# Refining a minibinder against the metallothiol transferase FosB

The target is the metallothiol transferase FosB from Alkalicoccobacillus.

Target sequence: MIQGLGHITFSVTNMARSVRFYQAILGASPTVHGEKTAYFEVAGLWIALNLEDGIPRKDIYDSYTHVAFSVRSQDLTRLRLLLESIDADILPGRNRSVEGEGDSIYFRDPDGHLLEFHTGNITQRKEHYKKTNPSLLTNFND

Starting binder: GDEEEEELRILRRAIKYAKRKGNPELARYFAYLALLLADGDEDAVISHMDMIADKFPDASPFVDELREFYFARRRRRR

The predicted pose of the binder on its target:
Amino acid sequence: MIQGLGHITFSVTNMARSVRFYQAILGASPTVHGEKTAYFEVAGLWIALNLEDGIPRKDIYDSYTHVAFSVRSQDLTRLRLLLESIDADILPGRNRSVEGEGDSIYFRDPDGHLLEFHTGNITQRKEHYKKTNPSLLTNFND
Amino acid sequence: GDEEEEELRILRRAIKYAKRKGNPELARYFAYLALLLADGDEDAVISHMDMIADKFPDASPFVDELREFYFARRRRRR
Repeated sequence: MIQGLGHITFSVTNMARSVRFYQAILGASPTVHGEKTAYFEVAGLWIALNLEDGIPRKDIYDSYTHVAFSVRSQDLTRLRLLLESIDADILPGRNRSVEGEGDSIYFRDPDGHLLEFHTGNITQRKEHYKKTNPSLLTNFND
Repeated sequence: GDEEEEELRILRRAIKYAKRKGNPELARYFAYLALLLADGDEDAVISHMDMIADKFPDASPFVDELREFYFARRRRRR
């Protein structure tokens, strides 16, 4: 039986650049750091960087596949300032109900991996759908 | 409160200033100060403010404004 999320690995083309980026957004130094590998341990997460130069990156930039980090609503403005200070690629916002869906900042890492700071949670999202689009909800465990 | 909103306004101006001067290190120092002002202990906040003013003397006016609002809201919380 699955026990939880073990880790997430990001393929990077420049280890020093990506370590600086992830140190900034995670607020922590790596706990494992070599030329080809870096690990971060934050909030019960294991985030891994693996050096892979010379591979195509276009499909990463074209994909909606992403990782969302949970953050507090009161920190979102300060996290935007952080992203701006490191010249992160901040994407346009989506049209959302902040009360029902939470709020988000979407941005890319230096290799095009899509990331998100997100203030909502799945319980909040399901309550929102009960009001706005109940056909999306399943009845499992009801 | 009102002091926290003024701090954020000052921090945005400071980060824009640092980027206009081609000083990304200064911009990062102010961005980290923004995070410390939310949740950091007082000694960490003061130490970081002092470090910015010592290392980047031309940014001292921003630090002085931030000290004013930070200590005003600390007095109200006591």

Every structure and binding outcome described here is a computer prediction rather than a measurement.

## Step 1: I15L, R28Q and A31V

On the binder's first helix, Ile15 rests against the target's Leu81 and Ser85. On the second, Arg28 meets target Ile86 and Ala31 meets target Leu82.

The variant underperforms the starting design in silico and has no reliable pose. Branched valine may crowd the space Ala31 occupies, although any of the replacements could be responsible.

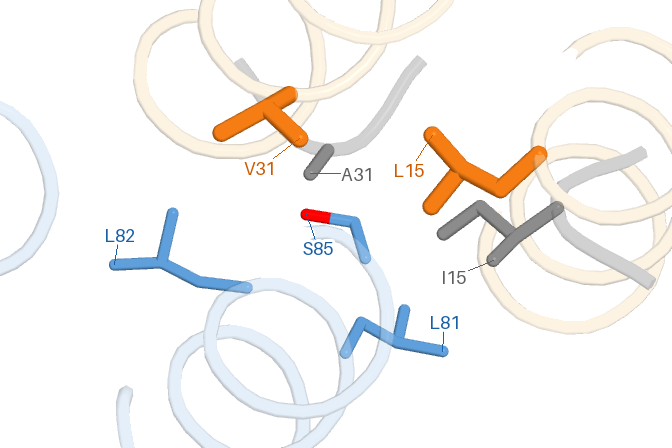
I15L and A31V beside target Leu81, Leu82 and Ser85, with old side chains gray, new ones orange and target residues blue. Dashes in these pictures mark polar contacts in a single prediction; the description keeps to bonds found in a majority of the models.

## Step 2: K19L and A31D

Lys19, in the binder's first helix, hydrogen-bonds to the backbone of target Glu84 and forms a salt bridge with target Asp87. Ala31 is replaced alongside it.

This pair underperforms the parent sequence, still the starting design, and cannot be placed with confidence. Leucine cannot make lysine's polar bonds, and aspartate would bring a charge up to nonpolar target Leu82, so both are plausible causes.

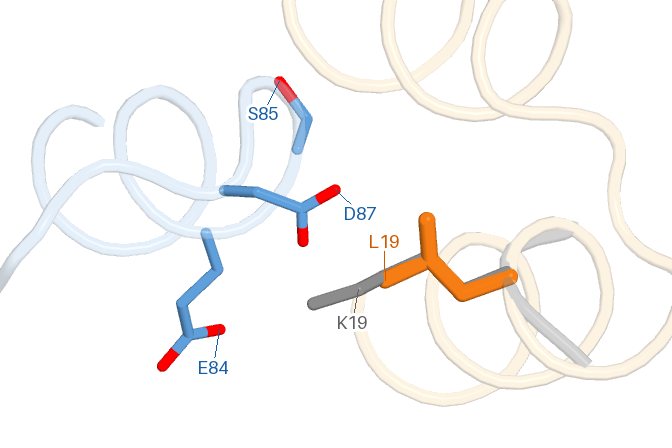
K19L, laid onto the earlier design's pose, with target Glu84, Ser85 and Asp87.

## Step 3: A31Q and A34W

These binder alanines lie a helical turn apart. Ala31 touches target Leu82, while Ala34 lies against target Arg78 and hydrogen-bonds to it through its own backbone.

In silico the variant underperforms, leaving no dependable binding geometry. The larger side chains may hold the second helix too far from the target.

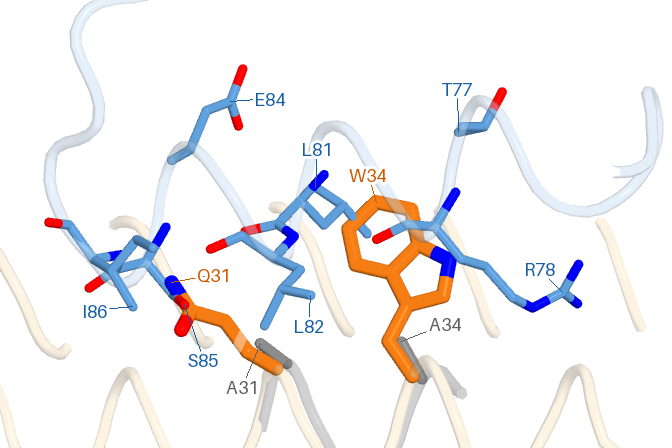
A31Q and A34W, laid onto the earlier design's pose, with target Arg78, Leu81, Leu82 and nearby residues.

## Step 4: R28Y and A38G

Binder Arg28 contacts target Ile86, and Ala38, at the end of the second helix, contacts target Arg78.

The variant outperforms the parent sequence in silico and takes its place. Tyr28 lies against target Ala24 and Leu82, while Gly38 only grazes Arg78. An aromatic ring probably suits this nonpolar patch better than a charged arginine, though the glycine may also contribute.

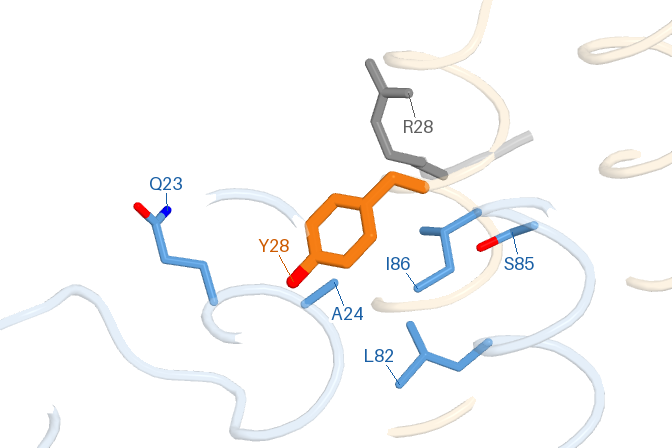
R28Y with target Gln23, Ala24, Leu82, Ser85 and Ile86.

## Step 5: K19R and A31V

Arginine keeps the positive charge of binder Lys19, the partner of target Glu84 and Asp87. Valine enlarges Ala31, next to target Leu82.

Together they underperform by a wide margin, and no trustworthy pose emerges. Since K19R is chemically conservative, crowding at position 31 is the more tempting explanation, but neither is tested alone.

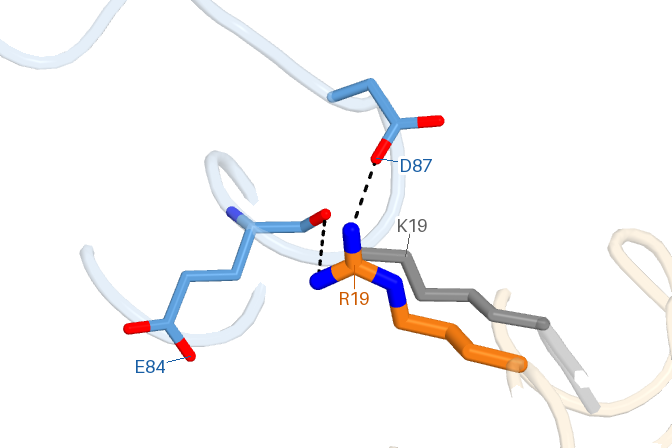
K19R with target Glu84 and Asp87.

## Step 6: E4D, R12E and A27H

In the binder's first helix, Glu4 forms a salt bridge with target Arg78, and Arg12 leans on target Leu81. Ala27, in the second, just brushes target Ser85.

The result greatly underperforms the parent sequence, with its placement unresolved. Reversing the charge at position 12 could repel target Glu84. The shorter reach of aspartate or the bulk of histidine could also matter.

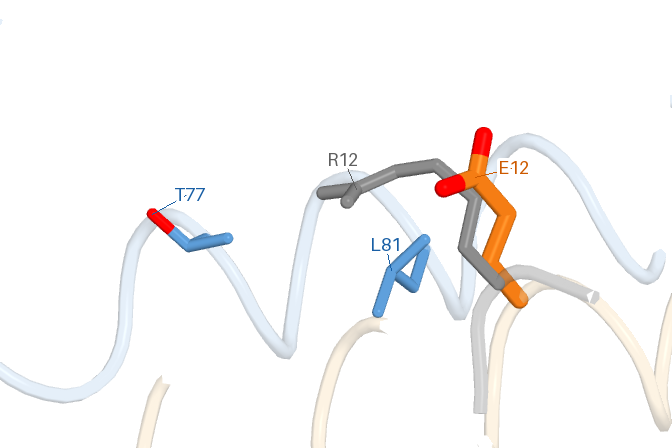
R12E with target Thr77 and Leu81.

## Step 7: I15M and A31V

Binder Ile15 now sits against target Ser85, and Ala31 still faces target Leu82.

This combination underperforms heavily in silico and yields no credible pose. Every enlargement of Ala31 so far has coincided with a lost pose, which suggests a tight fit there.

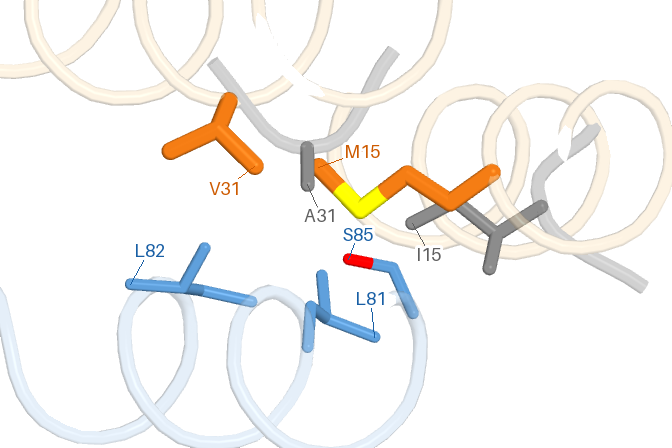
A31V and I15M with target Leu81, Leu82 and Ser85.

## Step 8: I15V, A34N and L35F

Binder Ile15 touches target Ser85. Ala34 holds its backbone hydrogen bond to target Arg78, and Leu35 lies against target Arg78 and Leu79.

The variant outperforms the parent sequence by a large margin in silico, and all three replacements carry forward.

The pose shifts. Val15 stays on Ser85, while Asn34 keeps the backbone bond and adds hydrogen bonds to the backbone and side chain of Arg78. Phe35 settles against target Ile25, Leu26, Gly27 and Leu82. Binder Tyr28 trades Leu82 for target Arg20 and Ile86, and Lys19 gains contact with Ser85. Binder Ala31 loosens from Leu82, and Asp39 loses its salt bridge to target Arg72.

Asparagine's compact amide suits hydrogen bonding, and phenylalanine's ring suits a nonpolar surface. Either may help, but the gain belongs to the set as a whole.

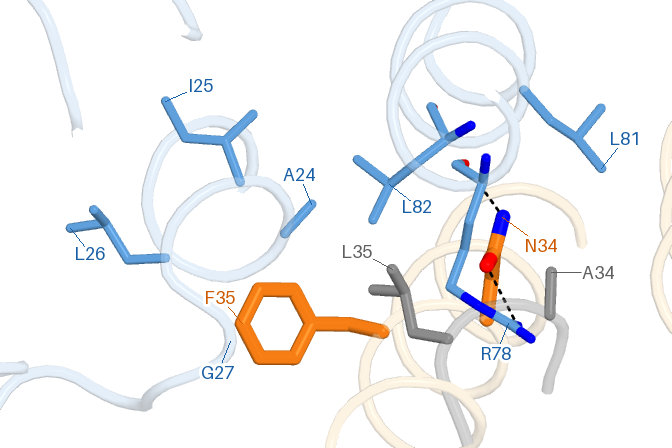
L35F and A34N with target Ile25, Leu26, Gly27, Arg78, Leu82 and nearby residues.

## Step 9: A27S and L37M

Both positions lie on the binder's second helix, where Ala27 skims target Ser85 and Leu37 skims target Arg78.

Outperforming the parent sequence in silico, this variant succeeds it. The new side chains remain marginal contacts, so they do not explain the gain directly. Elsewhere, binder Leu8 gains contact with target Thr77 and Arg12 forms a salt bridge with target Glu84. Binder Glu4 moves near the like-charged target Asp75, and Lys19 eases off Ser85.

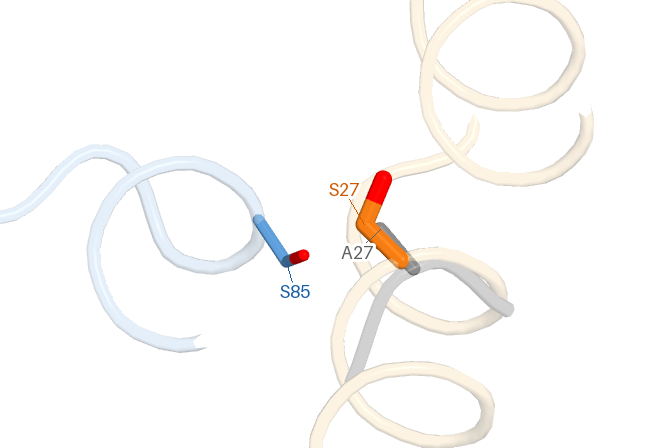
A27S with target Ser85.

## Step 10: L8I, R12Q and R74M

Binder Leu8 rests on target Thr77 and Arg78, while Arg12 covers target Leu81 and pairs with Glu84. Arg74, in the binder's fourth helix, makes no lasting contact.

The variant substantially underperforms. Ile8 retains only Thr77, Gln12 keeps Leu81 but loses the salt bridge, and Met74 stays off the target. A weaker hold by the first helix is the likely reason.

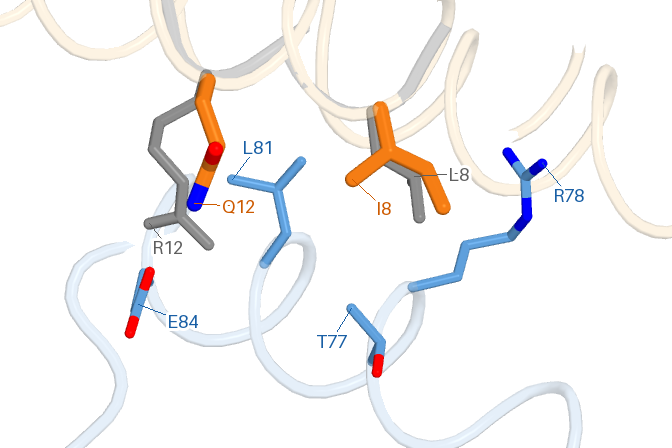
L8I and R12Q with target Thr77, Arg78, Leu81 and Glu84.

## Step 11: L8I, R12Q and A31G

The same first-helix pair is joined by a replacement of binder Ala31, now only lightly touching target Leu82, Ser85 and Ile86.

Again the design falls well short, underperforming the parent sequence in silico. Ile8 keeps both of leucine's partners and Gly31 remains a faint contact, but the Glu84 salt bridge is gone. That loss may matter, as may glycine's tendency to loosen a helix.

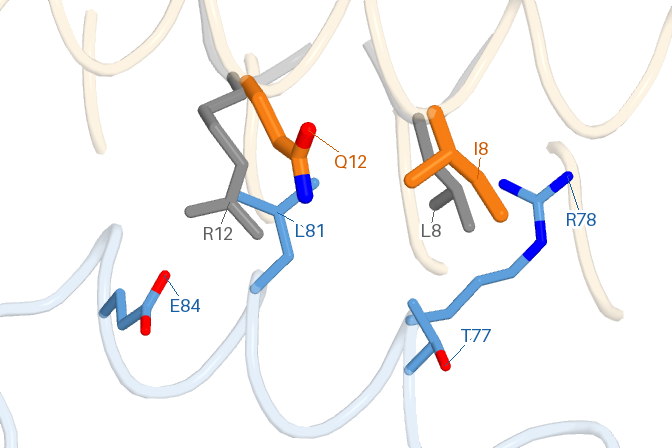
L8I and R12Q with target Thr77, Arg78, Leu81 and Glu84.

## Step 12: L8I, R12Q and M51E

Here the replacements at Leu8 and Arg12 come with one at Met51, in the binder's third helix and clear of the target.

This version underperforms too, though less severely. Ile8 only brushes target Thr77 and Leu81, and Gln12 lacks the salt bridge. Glu51 makes no stable contact, so the interface does not explain the milder drop.

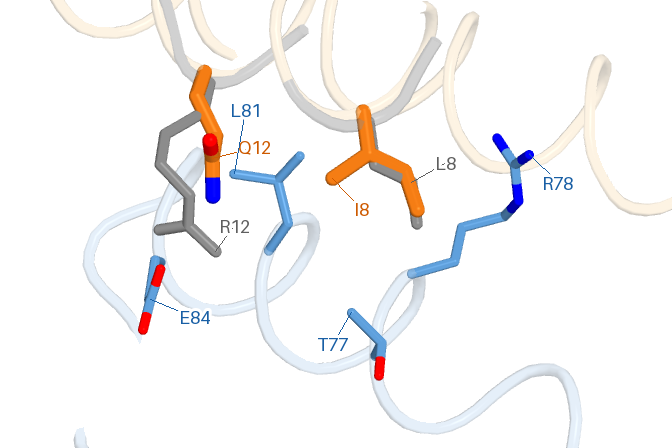
L8I and R12Q with target Thr77, Arg78, Leu81 and Glu84.

## Step 13: L8I and R12Q

The pair now appears alone, replacing the binder's contacts along target Thr77, Arg78, Leu81 and Glu84.

It underperforms markedly in silico, so these replacements suffice for a large loss. Ile8 lets go of Arg78, and neutral Gln12 cannot form the salt bridge to Glu84. The effect seems to spread, as binder Tyr28 loses target Ala24 and Phe35 loses target Ile25.

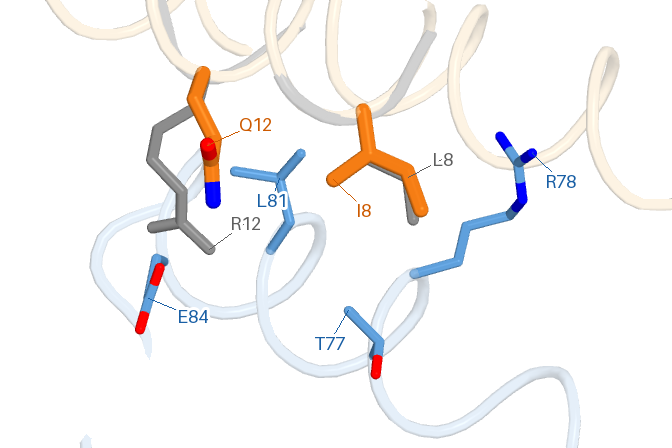
L8I and R12Q with target Thr77, Arg78, Leu81 and Glu84.

## Step 14: L8I and Y29L

Binder Leu8, on target Thr77 and Arg78, changes together with Tyr29, a second-helix residue with no persistent target contact.

Even with Arg12 retained, the variant strongly underperforms. Ile8 merely grazes Thr77, Arg78 and Leu81, and Leu29 stays out of the interface. Isoleucine branches closer to the backbone and may fit less well, or Tyr29 may support the binder's own fold.

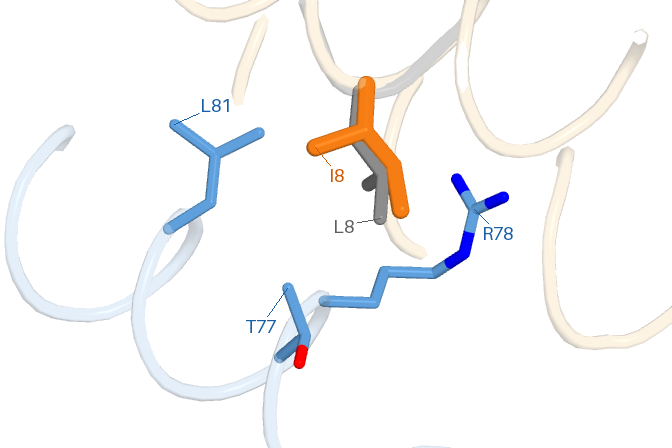
L8I with target Thr77, Arg78 and Leu81.

## Step 15: L8I and R9P

This time Leu8 is replaced with its first-helix neighbor Arg9, which does not regularly touch the target.

The design underperforms badly in silico. Ile8 moves to target Arg78 and Leu81, Pro9 makes no lasting contact, and binder Glu4 loses its salt bridge to Arg78. Proline lacks the backbone hydrogen that a helix relies on and may distort this stretch.

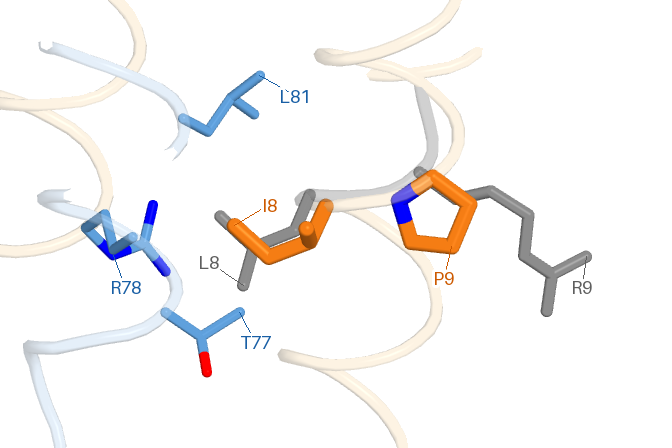
L8I and R9P with target Thr77, Arg78 and Leu81.

## Step 16: L8I and F35A

Alongside the Leu8 replacement, alanine removes the ring of binder Phe35, which covers target Ile25, Leu26, Gly27 and Leu82.

The variant performs on a par with the parent sequence in silico and is not carried forward. Ile8 keeps Thr77 and Arg78, while Ala35 makes only faint contacts. Binder Tyr32 gains target Ala28 and a hydrogen bond to Ser29, and Asn34 reaches Leu82, which may compensate. Thus L8I does not always bring a loss, and the ring at position 35 is not indispensable.

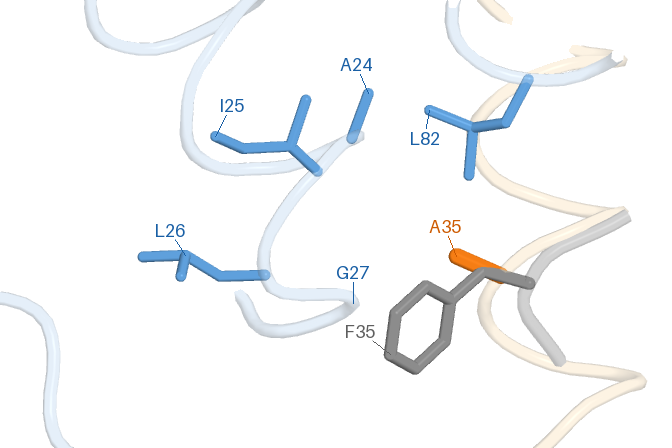
F35A with target Ala24, Ile25, Leu26, Gly27 and Leu82.

## Step 17: L8F, L11F and R12Q

Aromatic rings replace binder Leu8, on target Thr77 and Arg78, and Leu11, which skims target Arg78 and Leu81. Arg12, the partner of target Glu84, becomes glutamine.

A large drop follows, with the variant underperforming the parent sequence. Phe8 adds contact with Leu81, while Phe11 stays peripheral. The salt bridges from binder positions 4 and 12 both disappear, and the added nonpolar contact apparently does not make up for them.

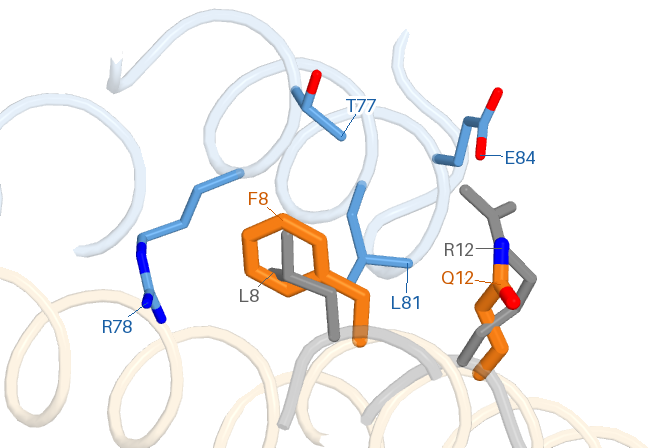
L8F and R12Q with target Thr77, Arg78, Leu81 and Glu84.

## Step 18: E4Y, L8I and G38W

All three binder positions border target Arg78. Glu4 forms a salt bridge with it while sitting near target Asp75, Leu8 rests against it, and Gly38 grazes it and target Arg72.

In silico the variant underperforms sharply, with no convincing pose. Tyrosine removes any repulsion from Asp75 but also the salt bridge, and tryptophan may not fit where glycine sat.

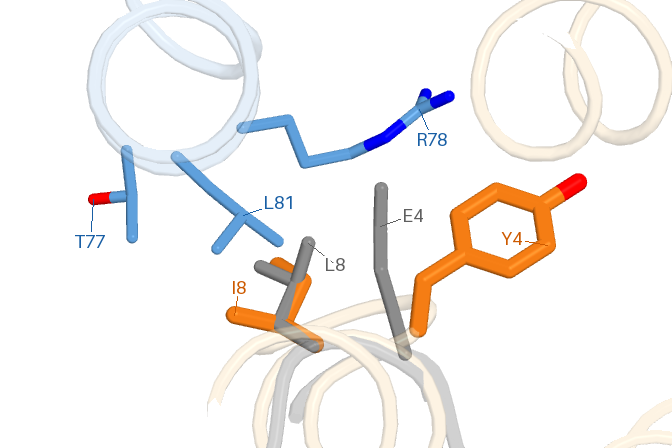
L8I and E4Y with target Thr77, Arg78 and Leu81.

## Step 19: V15R and Y28W

Binder Val15 sits against target Ser85, and Tyr28 against target Arg20, Ala24 and Ile86.

The pair underperforms the parent sequence by a wide margin, and its placement is uncertain. A long, charged arginine may not fit valine's space, or tryptophan may overfill the tyrosine site.

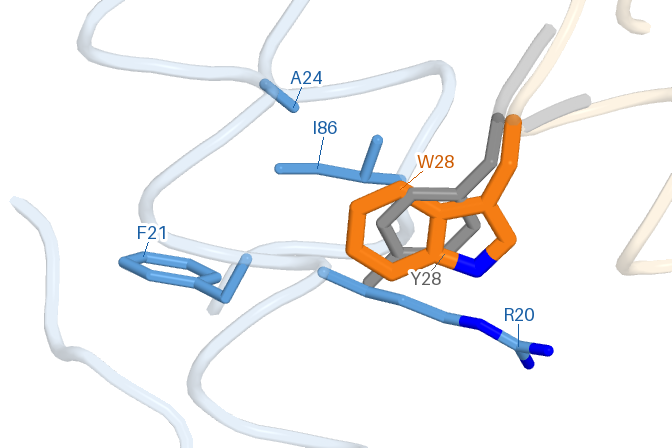
Y28W with target Arg20, Phe21, Ala24 and Ile86.

## The resulting design

The best design is that of step 9, carrying I15V, A27S, R28Y, A34N, L35F, L37M and A38G. It far outperforms the starting binder in silico, and its interface is predicted with confidence.

Final binder: GDEEEEELRILRRAVKYAKRKGNPELSYYFAYLNFLMGDGDEDAVISHMDMIADKFPDASPFVDELREFYFARRRRRR

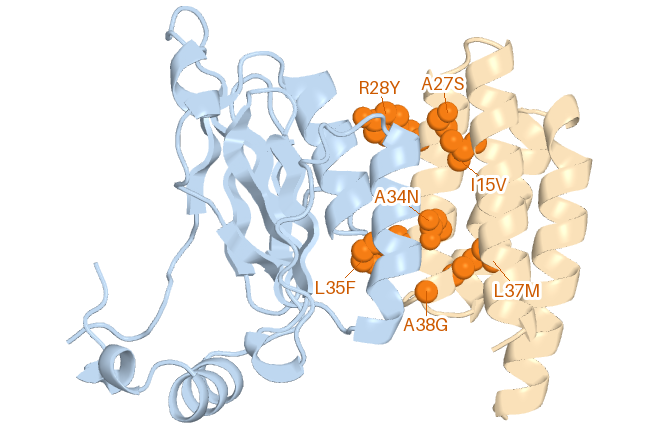
The final complex, with the target pale blue, the binder pale orange and side chains that differ from the start as orange spheres.

## What this target wants from a binder

The predictions favor two binder helices covering the target's helical stretch from Thr77 to Ile86 and the neighboring patch from Arg20 to Gly27.

On the binder's first helix, they favor complementary charges: Glu4 and Glu7 for target Arg78, Arg12 for target Glu84, and Lys19 for target Asp87. Between these, the moderately sized nonpolar Leu8 and Val15 meet target Thr77, Arg78 and Ser85.

On the second helix, they favor tyrosine at position 28 against target Arg20, Ala24 and Ile86, and asparagine at 34 to hydrogen-bond with Arg78. Binder Tyr32 and Phe35 cover the target from Gln23 to Gly27, although alanine at 35 is tolerated in one combination. Positions 31 and 38 appear best kept small, as alanine and glycine.

The predictions disfavor variants that enlarge Ala31, remove the positive charge at position 12, put proline in the first helix, or place tryptophan at 28, 34 or 38. Because replacements always come in combination, these preferences are inferred from the pattern of outcomes and remain to be tested singly.